# Interface changes in a minibinder against a bacterial adenylyltransferase

A helical tyrosine, surrounded by side chains from two binder helices, is the most distinctive residue of this site. The target is a probable bacterial nicotinate-nucleotide adenylyltransferase, and the starting design is a 72-residue minibinder. All structures and binding outcomes here are computed predictions, and none is measured experimentally.

Target sequence: MWLQAQGTFVNKSSVIGLFGGTFNPPHIGHAEIAKEAMSRFGLQKVVFIPSHIPPHKDPKNTIDASHRAEMVKLLIENKPDCIFSDYEASKRTVSYSIDTIKHYMSSFPGKKFYFITGSDAFYYIDTWKDYSDVLRLIEFIVYERENYSREKIASKFPDLKGFKWIEGAIIRIASSDIRLRLRNGENCVEELGEKVYEYIEKNGLYRK

Starting binder sequence: MTDEEIADALYRSRARLLELLDAGFNVERVERLIDEADELIEGVFDGEPGIEEKYEKFNARFLRAVREAEAQ

Predicted starting complex, target first:
């Protein structure tokens, strides 16, 4: 049987990862996840999409989207295959992942997309708006977080078809630990990189 | 409650709060509850001590918000 393997049906289209998260703050672990996803699964670009989060009255724990966006830009500034997107951060309300995914797919027809998320968030994907449609529309790259193993996910979703996996030994940095250490006046340059850390210090973020 | 049970409850509460936000109910109050849920979720995953007590206080406020929304 002859399959029409004309170049148009087997297009060399870019493979793009959509990497959503709070990035509060972003850190080198996020950059390592993107690097591993590109290396292992052939992504040509990774789009970092910081979420919109309403401002707290107490800024110790969460800072507004404009600061998080700037820190993401600094994290990836020397990584030409990592792209910053303000799609969610610029909105007045929270975004649903289904809408973000549909936006990118309709804006870039012919591209293949993966959604990159932590195993903790993925384990609760059944709480996402229209999650059956999400799983139908996009393939996932899941990076392991503590207590949310690949096996635990498979047990919860026995009918779920495959997803790509990045082992937890690669990522050992948590933003919440960084926030606590910064509040205590500790130096977190090794976890943040120099430019993100300098930005945090210059703007007095996560203090008090 | 176990940390897993707390995380399950927080994610379900968060999904419900997003529905209230989308409907325009008490936007400022609902946004604060979503932020609190997100902080607690991070605390559960990071093994923060005292998380169950913080969850119980959050849950009381969450349930009140839901009851008020359902009464309208």
């Amino acid at each position: 049987m002859w399959l029409q393997a004309q170049g148009t049906f087997v297009n060399k289209s870019s493979v793009i990862g959509l990497f959503g998260g709070t990035f509060n703050p972003p850190h080198i672990g996020h950059a390592e996840i993107a690097k591993e996803a590109m290396s292992r699964f052939g992504l040509q670009k990774v789009v970092f999409i910081p979420s919109h989060i309403p401002p707290h009255k107490d800024p110790k724990n969460t800072i507004d989207a404009s600061h998080r966006a700037e820190m993401v830009k600094l994290l990836i500034e020397n990584k030409p295959d990592c792209i910053f997107s303000d799609y969610e951060a610029s909105k007045r309300t929270v975004s649903y992942s289904i809408d973000t995914i549909k936006h990118y797919m309709s804006s870039f027809p012919g591209k293949k997309f993966y959604f990159i998320t932590g195993s903790d968030a993925f384990y609760y994907i059944d709480t996402w708006k229209d999650y059956s449609d999400v799983l139908r529309l996009i393939e996932f790259i899941v990076y392991e977080r503590e207590n949310y193993s690949r096996e635990k996910i498979a047990s919860k979703f026995p009918d779920l078809k495959g997803f790509k996996w990045i082992e937890g030994a690669i990522i050992r940095i948590a933003s919440s630990d960084i926030r606590l250490r910064l509040r205590n006046g500790e130096n977190c340059v090794e976890e943040l990189g120099e430019k993100v850390y300098e930005y945090i210090e210059k703007n007095g973020l996560y203090r008090k | 409650m176990t940390d897993e049970e707390i995380a399950d409850a927080l994610y379900r509460s968060r999904a419900r709060l997003l529905e209230l936000l989308d409907a325009g109910f008490n936007v400022e109050r609902v946004e604060r509850l979503i932020d609190e849920a997100d902080e607690l979720i991070e605390g559960v995953f990071d093994g923060e001590p005292g998380i169950e007590e913080k969850y119980e206080k959050f849950n009381a406020r969450f349930l009140r918000a839901v009851r008020e929304a359902e009464a309208q």

That tyrosine, target Y124, initially meets A7, D8 and Y11 of binder helix 1 and F45 of binder helix 2. Binder L18 rests against target loop residue Y96, while binder E4, E42 and D46 form salt bridges with target K152, R179 and R145, respectively. Each trial makes changes to the best binder so far, called the reference, and is compared with it.

## The helical face and the target's arginines

Trial 1 makes Y11P/F45L, and the bottom line is much poorer predicted binding. In the reference, binder Y11 lies against target Y124, and binder F45 sits among target D120, Y124 and Y148. The variant cannot be placed reliably. Proline may distort helix 1 and leucine may fill the space less well, but their effects cannot be separated. Both changes are dropped.

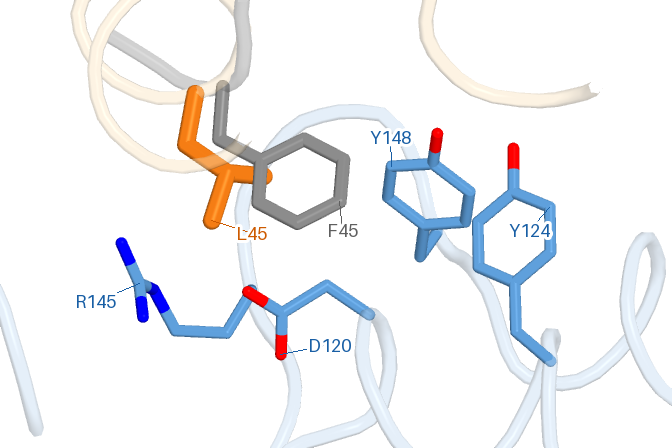
F45L is overlaid on the reference pose near target D120, Y124, R145 and Y148, with the old side chain gray, the new one orange and target residues blue. In every panel, a dashed line is a polar contact in that particular model; the description keeps to bonds found in a majority of the models.

Checked in silico, D22T/E42R in trial 2 looks like a major downgrade and is discarded. Binder D22 only grazes target Y96 beforehand, whereas binder E42 pairs with target R179. No dependable pose emerges afterward. An arginine facing an arginine plausibly turns attraction into repulsion, although D22T may also contribute.

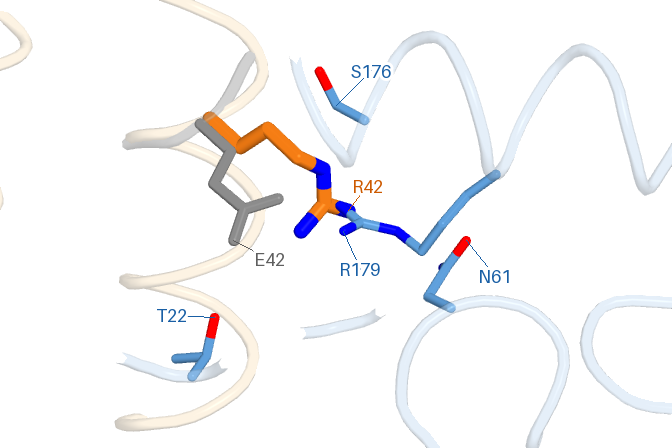
E42R is overlaid on the reference pose beside target T22, N61, S176 and R179.

Were the binder to take on A7R/D35H, as in trial 3, the predicted result would be essentially unchanged binding. Binder R7 keeps alanine's contact with target Y124 and extends to Y148. Binder H35 settles against target I53 and P54, which the aspartate only brushes, and binder E31 gains contact with target T93. The added contacts bring no evident benefit, so the reference stays.

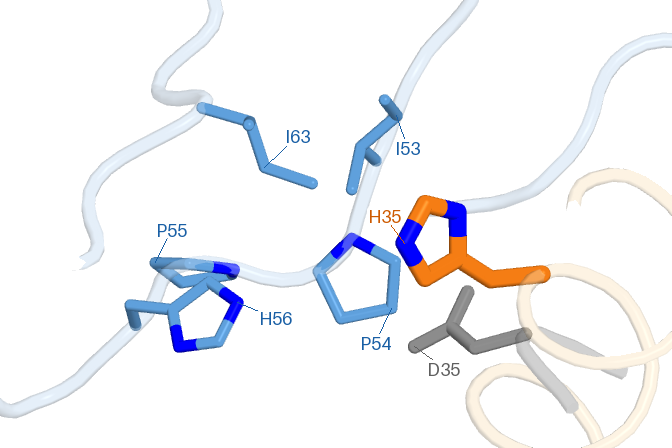
D35H is shown with target I53, P54, P55, H56 and I63.

Against the reference, E39R/D46L in trial 4 is predicted to be far weaker and is set aside. Binder E39 has only marginal contact with target N61 and T62, but binder D46 forms a salt bridge with target R145 and a hydrogen bond with S176. A leucine side chain can make neither, which may explain why the variant lacks a reliable pose, though E39R is not excluded as a cause.

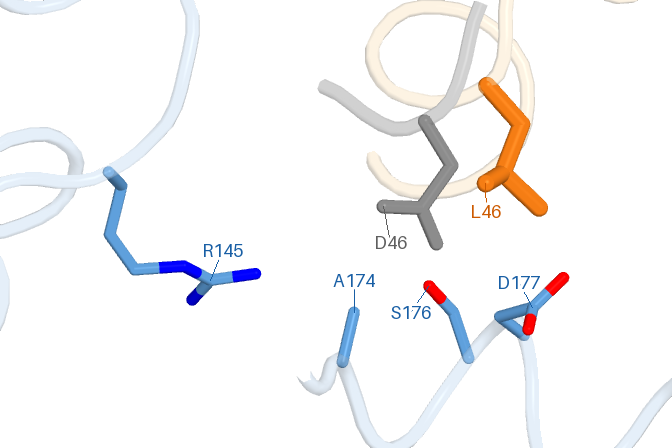
D46L is shown with target R145, A174, S176 and D177.

If A7P/E39D is made, as in trial 5, binding is expected to be poorer. The variant's position on the target is uncertain. Binder A7 lies against target Y124, and proline, lacking a backbone amide hydrogen, could disturb the helix there. The effect of shortening binder E39, at the fringe of target N61 and T62, is unresolved. The starting design remains the reference.

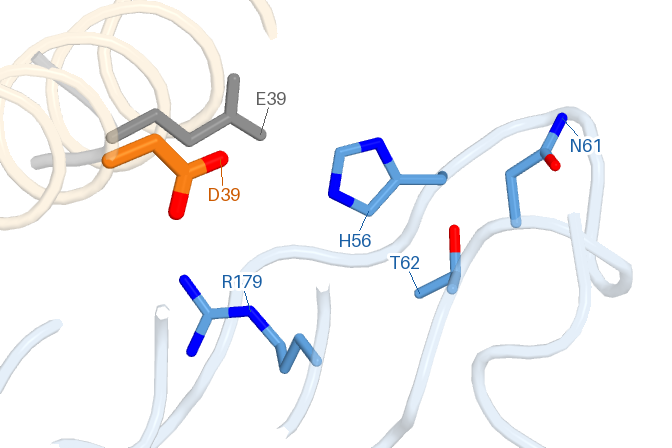
E39D is shown with target H56, N61, T62 and R179.

## Helix 1 and the loop around target Y96

In trial 6, L18M is annotated as affinity-enhancing by the prediction. Binder L18 contacts target Y96 and makes a backbone hydrogen bond with it, while M18 lies across both V94 and Y96 of the target. The longer, unbranched methionine probably follows this nonpolar surface more closely. L18M is carried into the new reference.

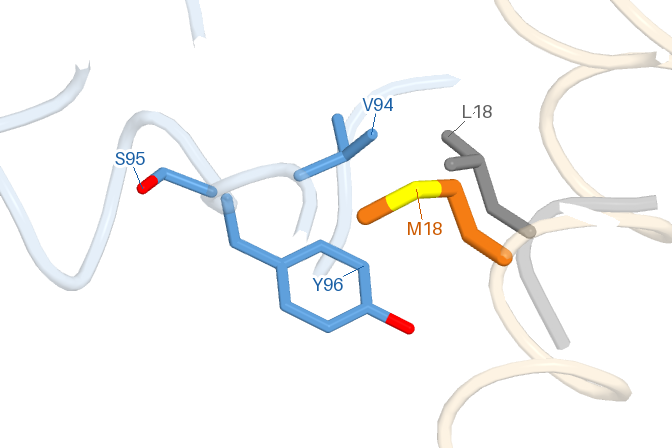
L18M is shown with target V94, S95 and Y96.

For E4I in trial 7, the computed verdict is poorer binding. Binder E4 forms a hydrogen bond with target Y123 and a salt bridge with K152, whereas isoleucine merely skims target Y124 and K152. Binder Y11 also loses contact with target T127. This single change suggests that the carboxylate's interactions matter, and E4 is retained.

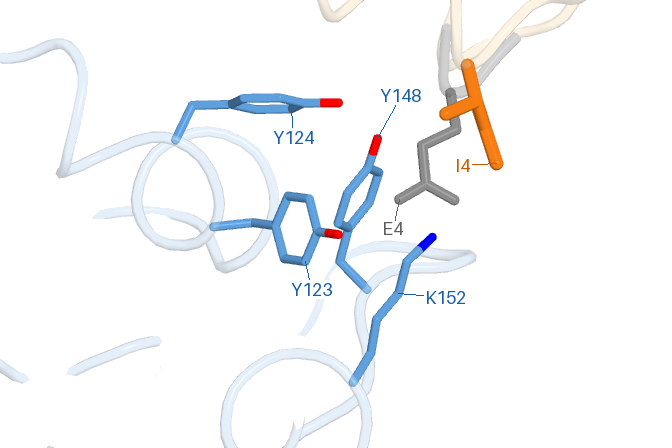
E4I is shown with target Y123, Y124, Y148 and K152.

Evaluated computationally, D8N/E19R in trial 8 looks like a downgrade and is not kept. Binder N8 sits more closely against target Y124 than D8 does, and position 19 stays at the edge of target Y96. Binder E31 loses a hydrogen bond with target T93. The local contacts do not explain the result, although that distant loss or the more positive charge could play a part.

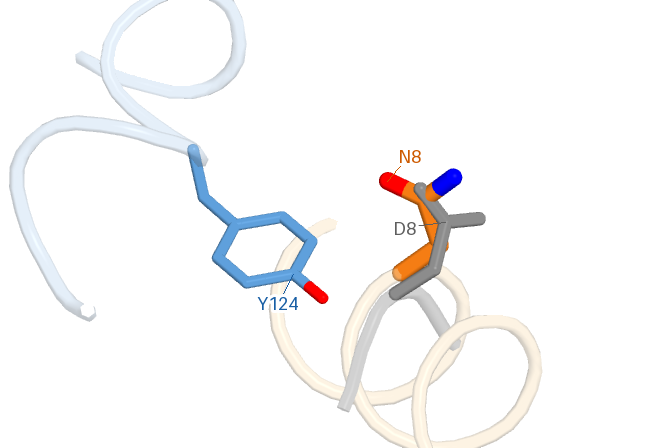
D8N is shown beside target Y124.

Were the binder to adopt L21E/D22E, as in trial 9, modelled binding would stay about the same. Binder E21 rests on target T93, where leucine only brushes T93 and V94. Binder E22 preserves the hydrogen bond with target Y96 but not the aspartate's packing. Elsewhere, binder E31 loses its hydrogen bond with target T93, and binder D46 its salt bridge with target R145. Gains and losses may cancel, and the reference stands.

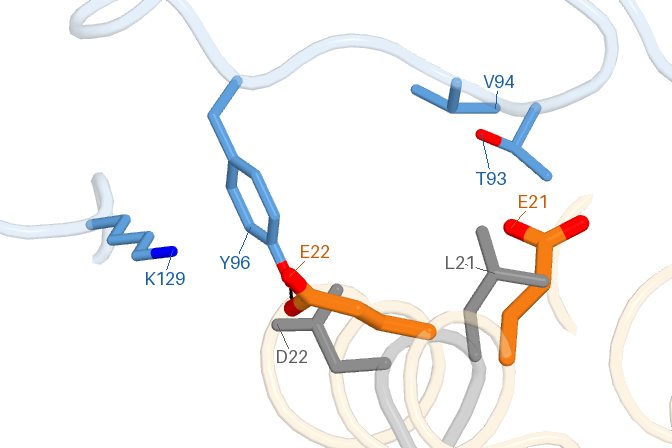
L21E/D22E is shown with target T93, V94, Y96 and K129.

Compared with the reference, M18Y/D35Q in trial 10 gives weaker predicted binding. Binder Y18 covers target V94 and Y96, as methionine does, and adds a backbone hydrogen bond with Y96. Binder position 35 shifts from target P54 to I53, and binder D8 gains a hydrogen bond with target Y124. These contacts do not account for the decline, and neither change is kept.

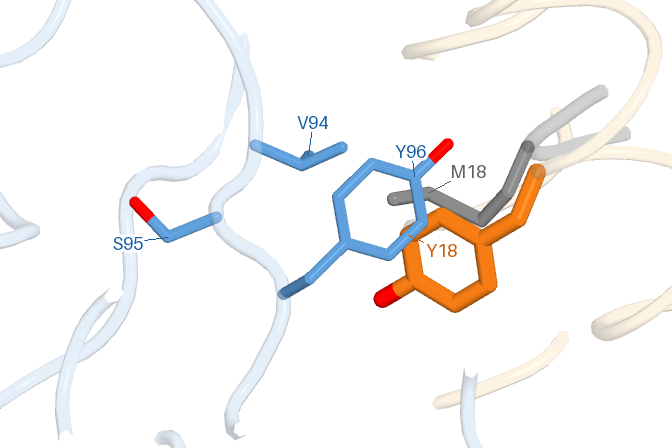
M18Y is shown with target V94, S95 and Y96.

## The charged residues early in helix 1

With R12L/E28L in trial 11, binding is expected to be far poorer. Binder R12 forms a salt bridge with target D126 and leans on T127, while binder E28 has no consistent target partner. The variant yields no trustworthy pose. Loss of the charge pair is the likelier cause, although the trial does not isolate it. The reference is unchanged.

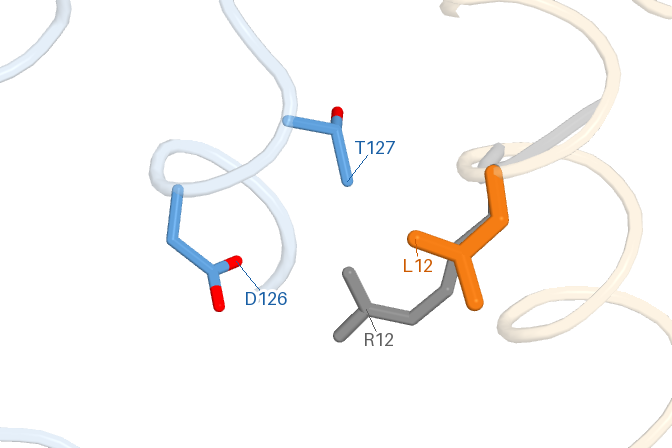
R12L is overlaid on the reference pose beside target D126 and T127.

The prediction classes E4Q/E39W, trial 12, as affinity-reducing. Binder Q4 hydrogen-bonds with target Y124 and K152, replacing glutamate's hydrogen bond with Y123 and salt bridge with K152. Binder W39 meets target N24, whereas E39 just reaches target R179, and binder D8 gains a hydrogen bond with target Y124. Together with E4I, this suggests that position 4 needs its charge, though tryptophan may carry its own cost. Both changes are dropped.

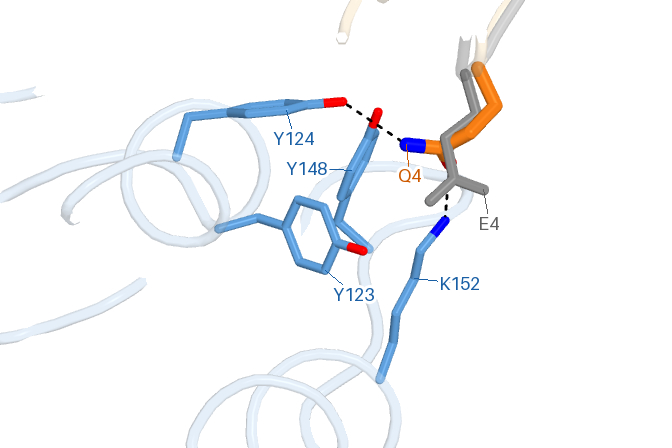
E4Q is shown with target Y123, Y124, Y148 and K152.

## Helix 2 and the target's loops

Trial 13 makes R32Y/F45M, and the bottom line is greatly improved predicted binding. Binder R32 has no stable target contact, while Y32 lies against target K57. Binder M45 occupies phenylalanine's place among target D120, Y124 and Y148. Tyrosine may suit the lysine's hydrocarbon stem while removing a like charge, and flexible methionine may fit its pocket better. Neither can be credited alone, and both enter the reference.

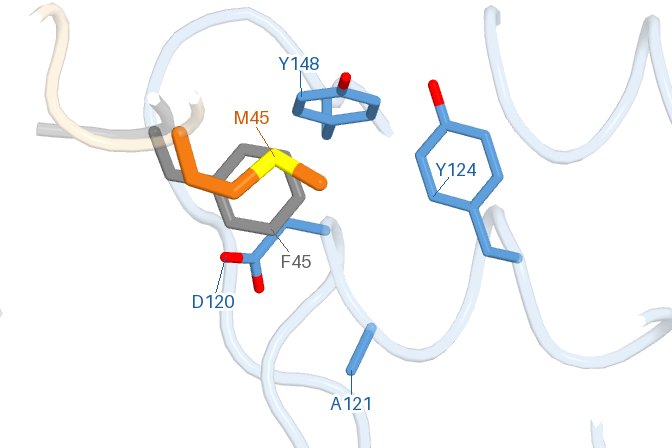
F45M is shown with target D120, A121, Y124 and Y148.

In silico, Y32Q/D46T in trial 14 looks like a downgrade and is discarded. Binder Q32 gives up the contact with target K57. Binder T46 only grazes target A174 and S176, lacking aspartate's salt bridge with R145 and hydrogen bond with S176. Binder E31 also loses its packing against target T93. Since both changes remove interactions, either could be responsible.

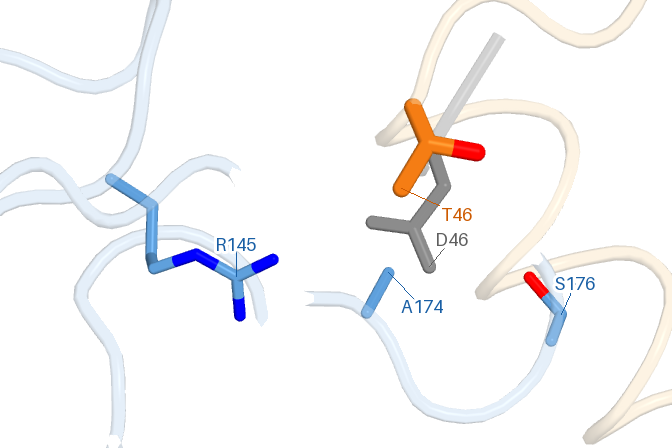
D46T is shown with target R145, A174 and S176.

Were the binder to take on D22E alone, as in trial 15, little change in binding would be expected. Binder E22 keeps the hydrogen bond with target Y96 and reaches target K129 to form a salt bridge, but no longer lies against the tyrosine. An exposed charge pair competes with water and may only offset that loss. The reference keeps D22.

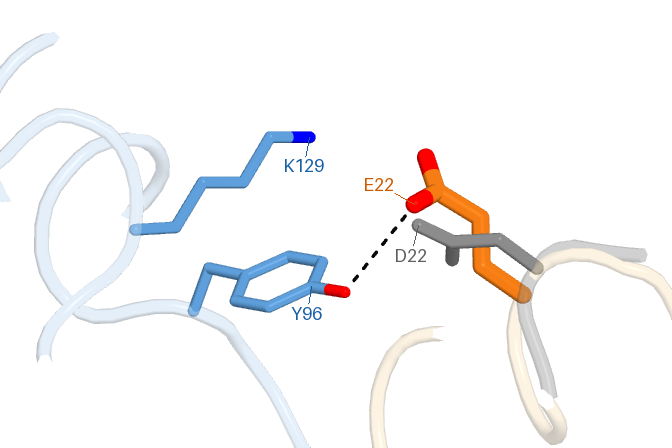
D22E is shown with target Y96 and K129.

Set against the reference, Y32W in trial 16 is about equivalent in predicted binding. The larger ring extends from target K57 to P55 and H56, and binder D46 gains contact with target A174. Either aromatic residue appears to suit this loop, with no clear return on the extra size, so binder Y32 stays.

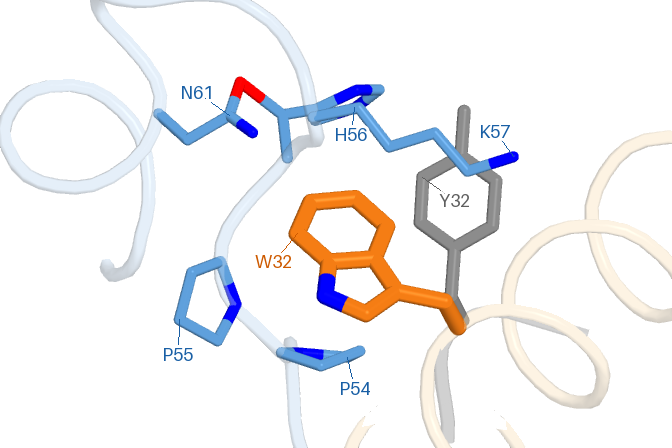
Y32W is shown with target P54, P55, H56, K57 and N61.

## The surfaces around target H56 and Y124

If D8E/D35S is made, as in trial 17, binding is predicted to be better. Binder E8 rests on target Y124, as D8 does. Binder S35 sits against target H56, giving up aspartate's contact with P54 and salt bridge with K57. On helix 1, binder E4 gains packing with target Y123, and binder R12 engages target D126 and T127. On helix 2, binder E31 and I34 lose target T93 and V94, respectively. The binder may be seated more favorably overall, though neither change is isolated. Both are carried forward.

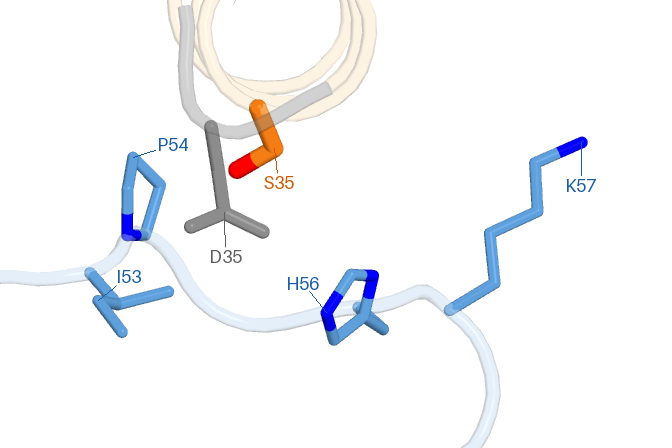
D35S is shown with target I53, P54, H56 and K57.

The computed annotation for A7V in trial 18 is affinity-neutral. Valine contacts target Y124 just as alanine does. Binder Y11 leaves target T127 and forms hydrogen bonds with target D120 and the A121 backbone, while binder E4 loses its interactions with target Y123. The exchange appears roughly even, and A7 is retained.

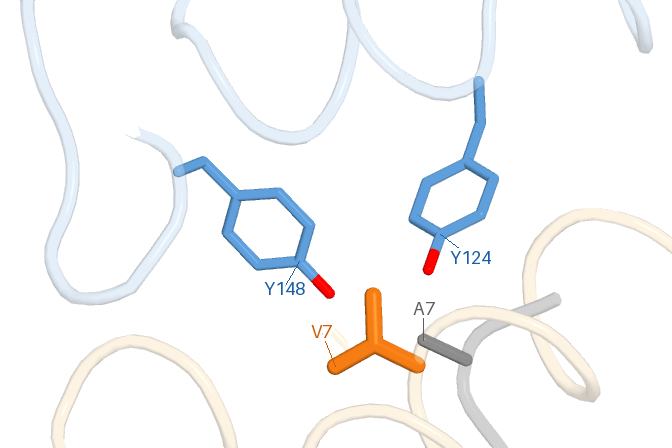
A7V is shown with target Y124 and Y148.

## The whole interface

The best design overall comes from trial 17 and carries D8E/L18M/R32Y/D35S/F45M. It is predicted to bind far better than the starting design, and its interface is modelled with confidence.

Final binder sequence: MTDEEIAEALYRSRARLMELLDAGFNVERVEYLISEADELIEGVMDGEPGIEEKYEKFNARFLRAVREAEAQ

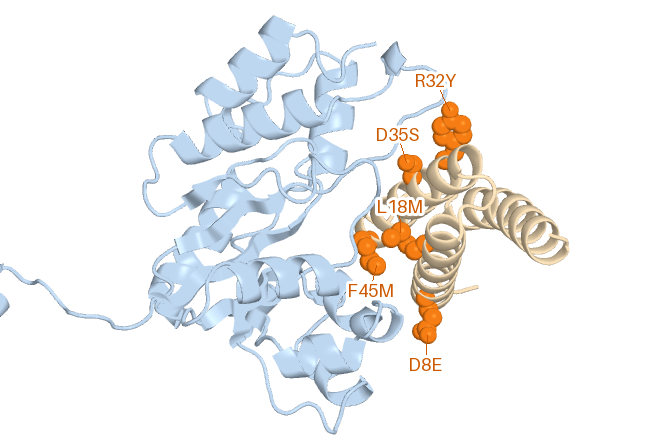
The final complex is shown with the target pale blue, the binder pale orange and the side chains that differ from the start as orange spheres.

The predictions favor a binder that covers the target's tyrosines with adaptable side chains. Methionine at binder position 18, against target V94 and Y96, has the most direct support. Around target Y124, the favored arrangement is binder E8, Y11 and M45, with alanine, valine or arginine tolerated at position 7. The target loop from P55 to K57 is matched by an aromatic residue at binder position 32 and serine at 35. The gains at positions 8, 32, 35 and 45 all rest on paired changes.

The predictions also favor complementary charges: acidic binder residues at 4, 42 and 46 facing target K152, R179 and R145, and binder R12 facing target D126. Either aspartate or glutamate serves at binder position 22, beside target Y96. Extra contacts alone do not reliably improve predicted binding. Although much of the evidence comes from paired changes, the choices to avoid are proline within helix 1 and side chains that remove or reverse the charges at binder positions 4, 12, 42 and 46.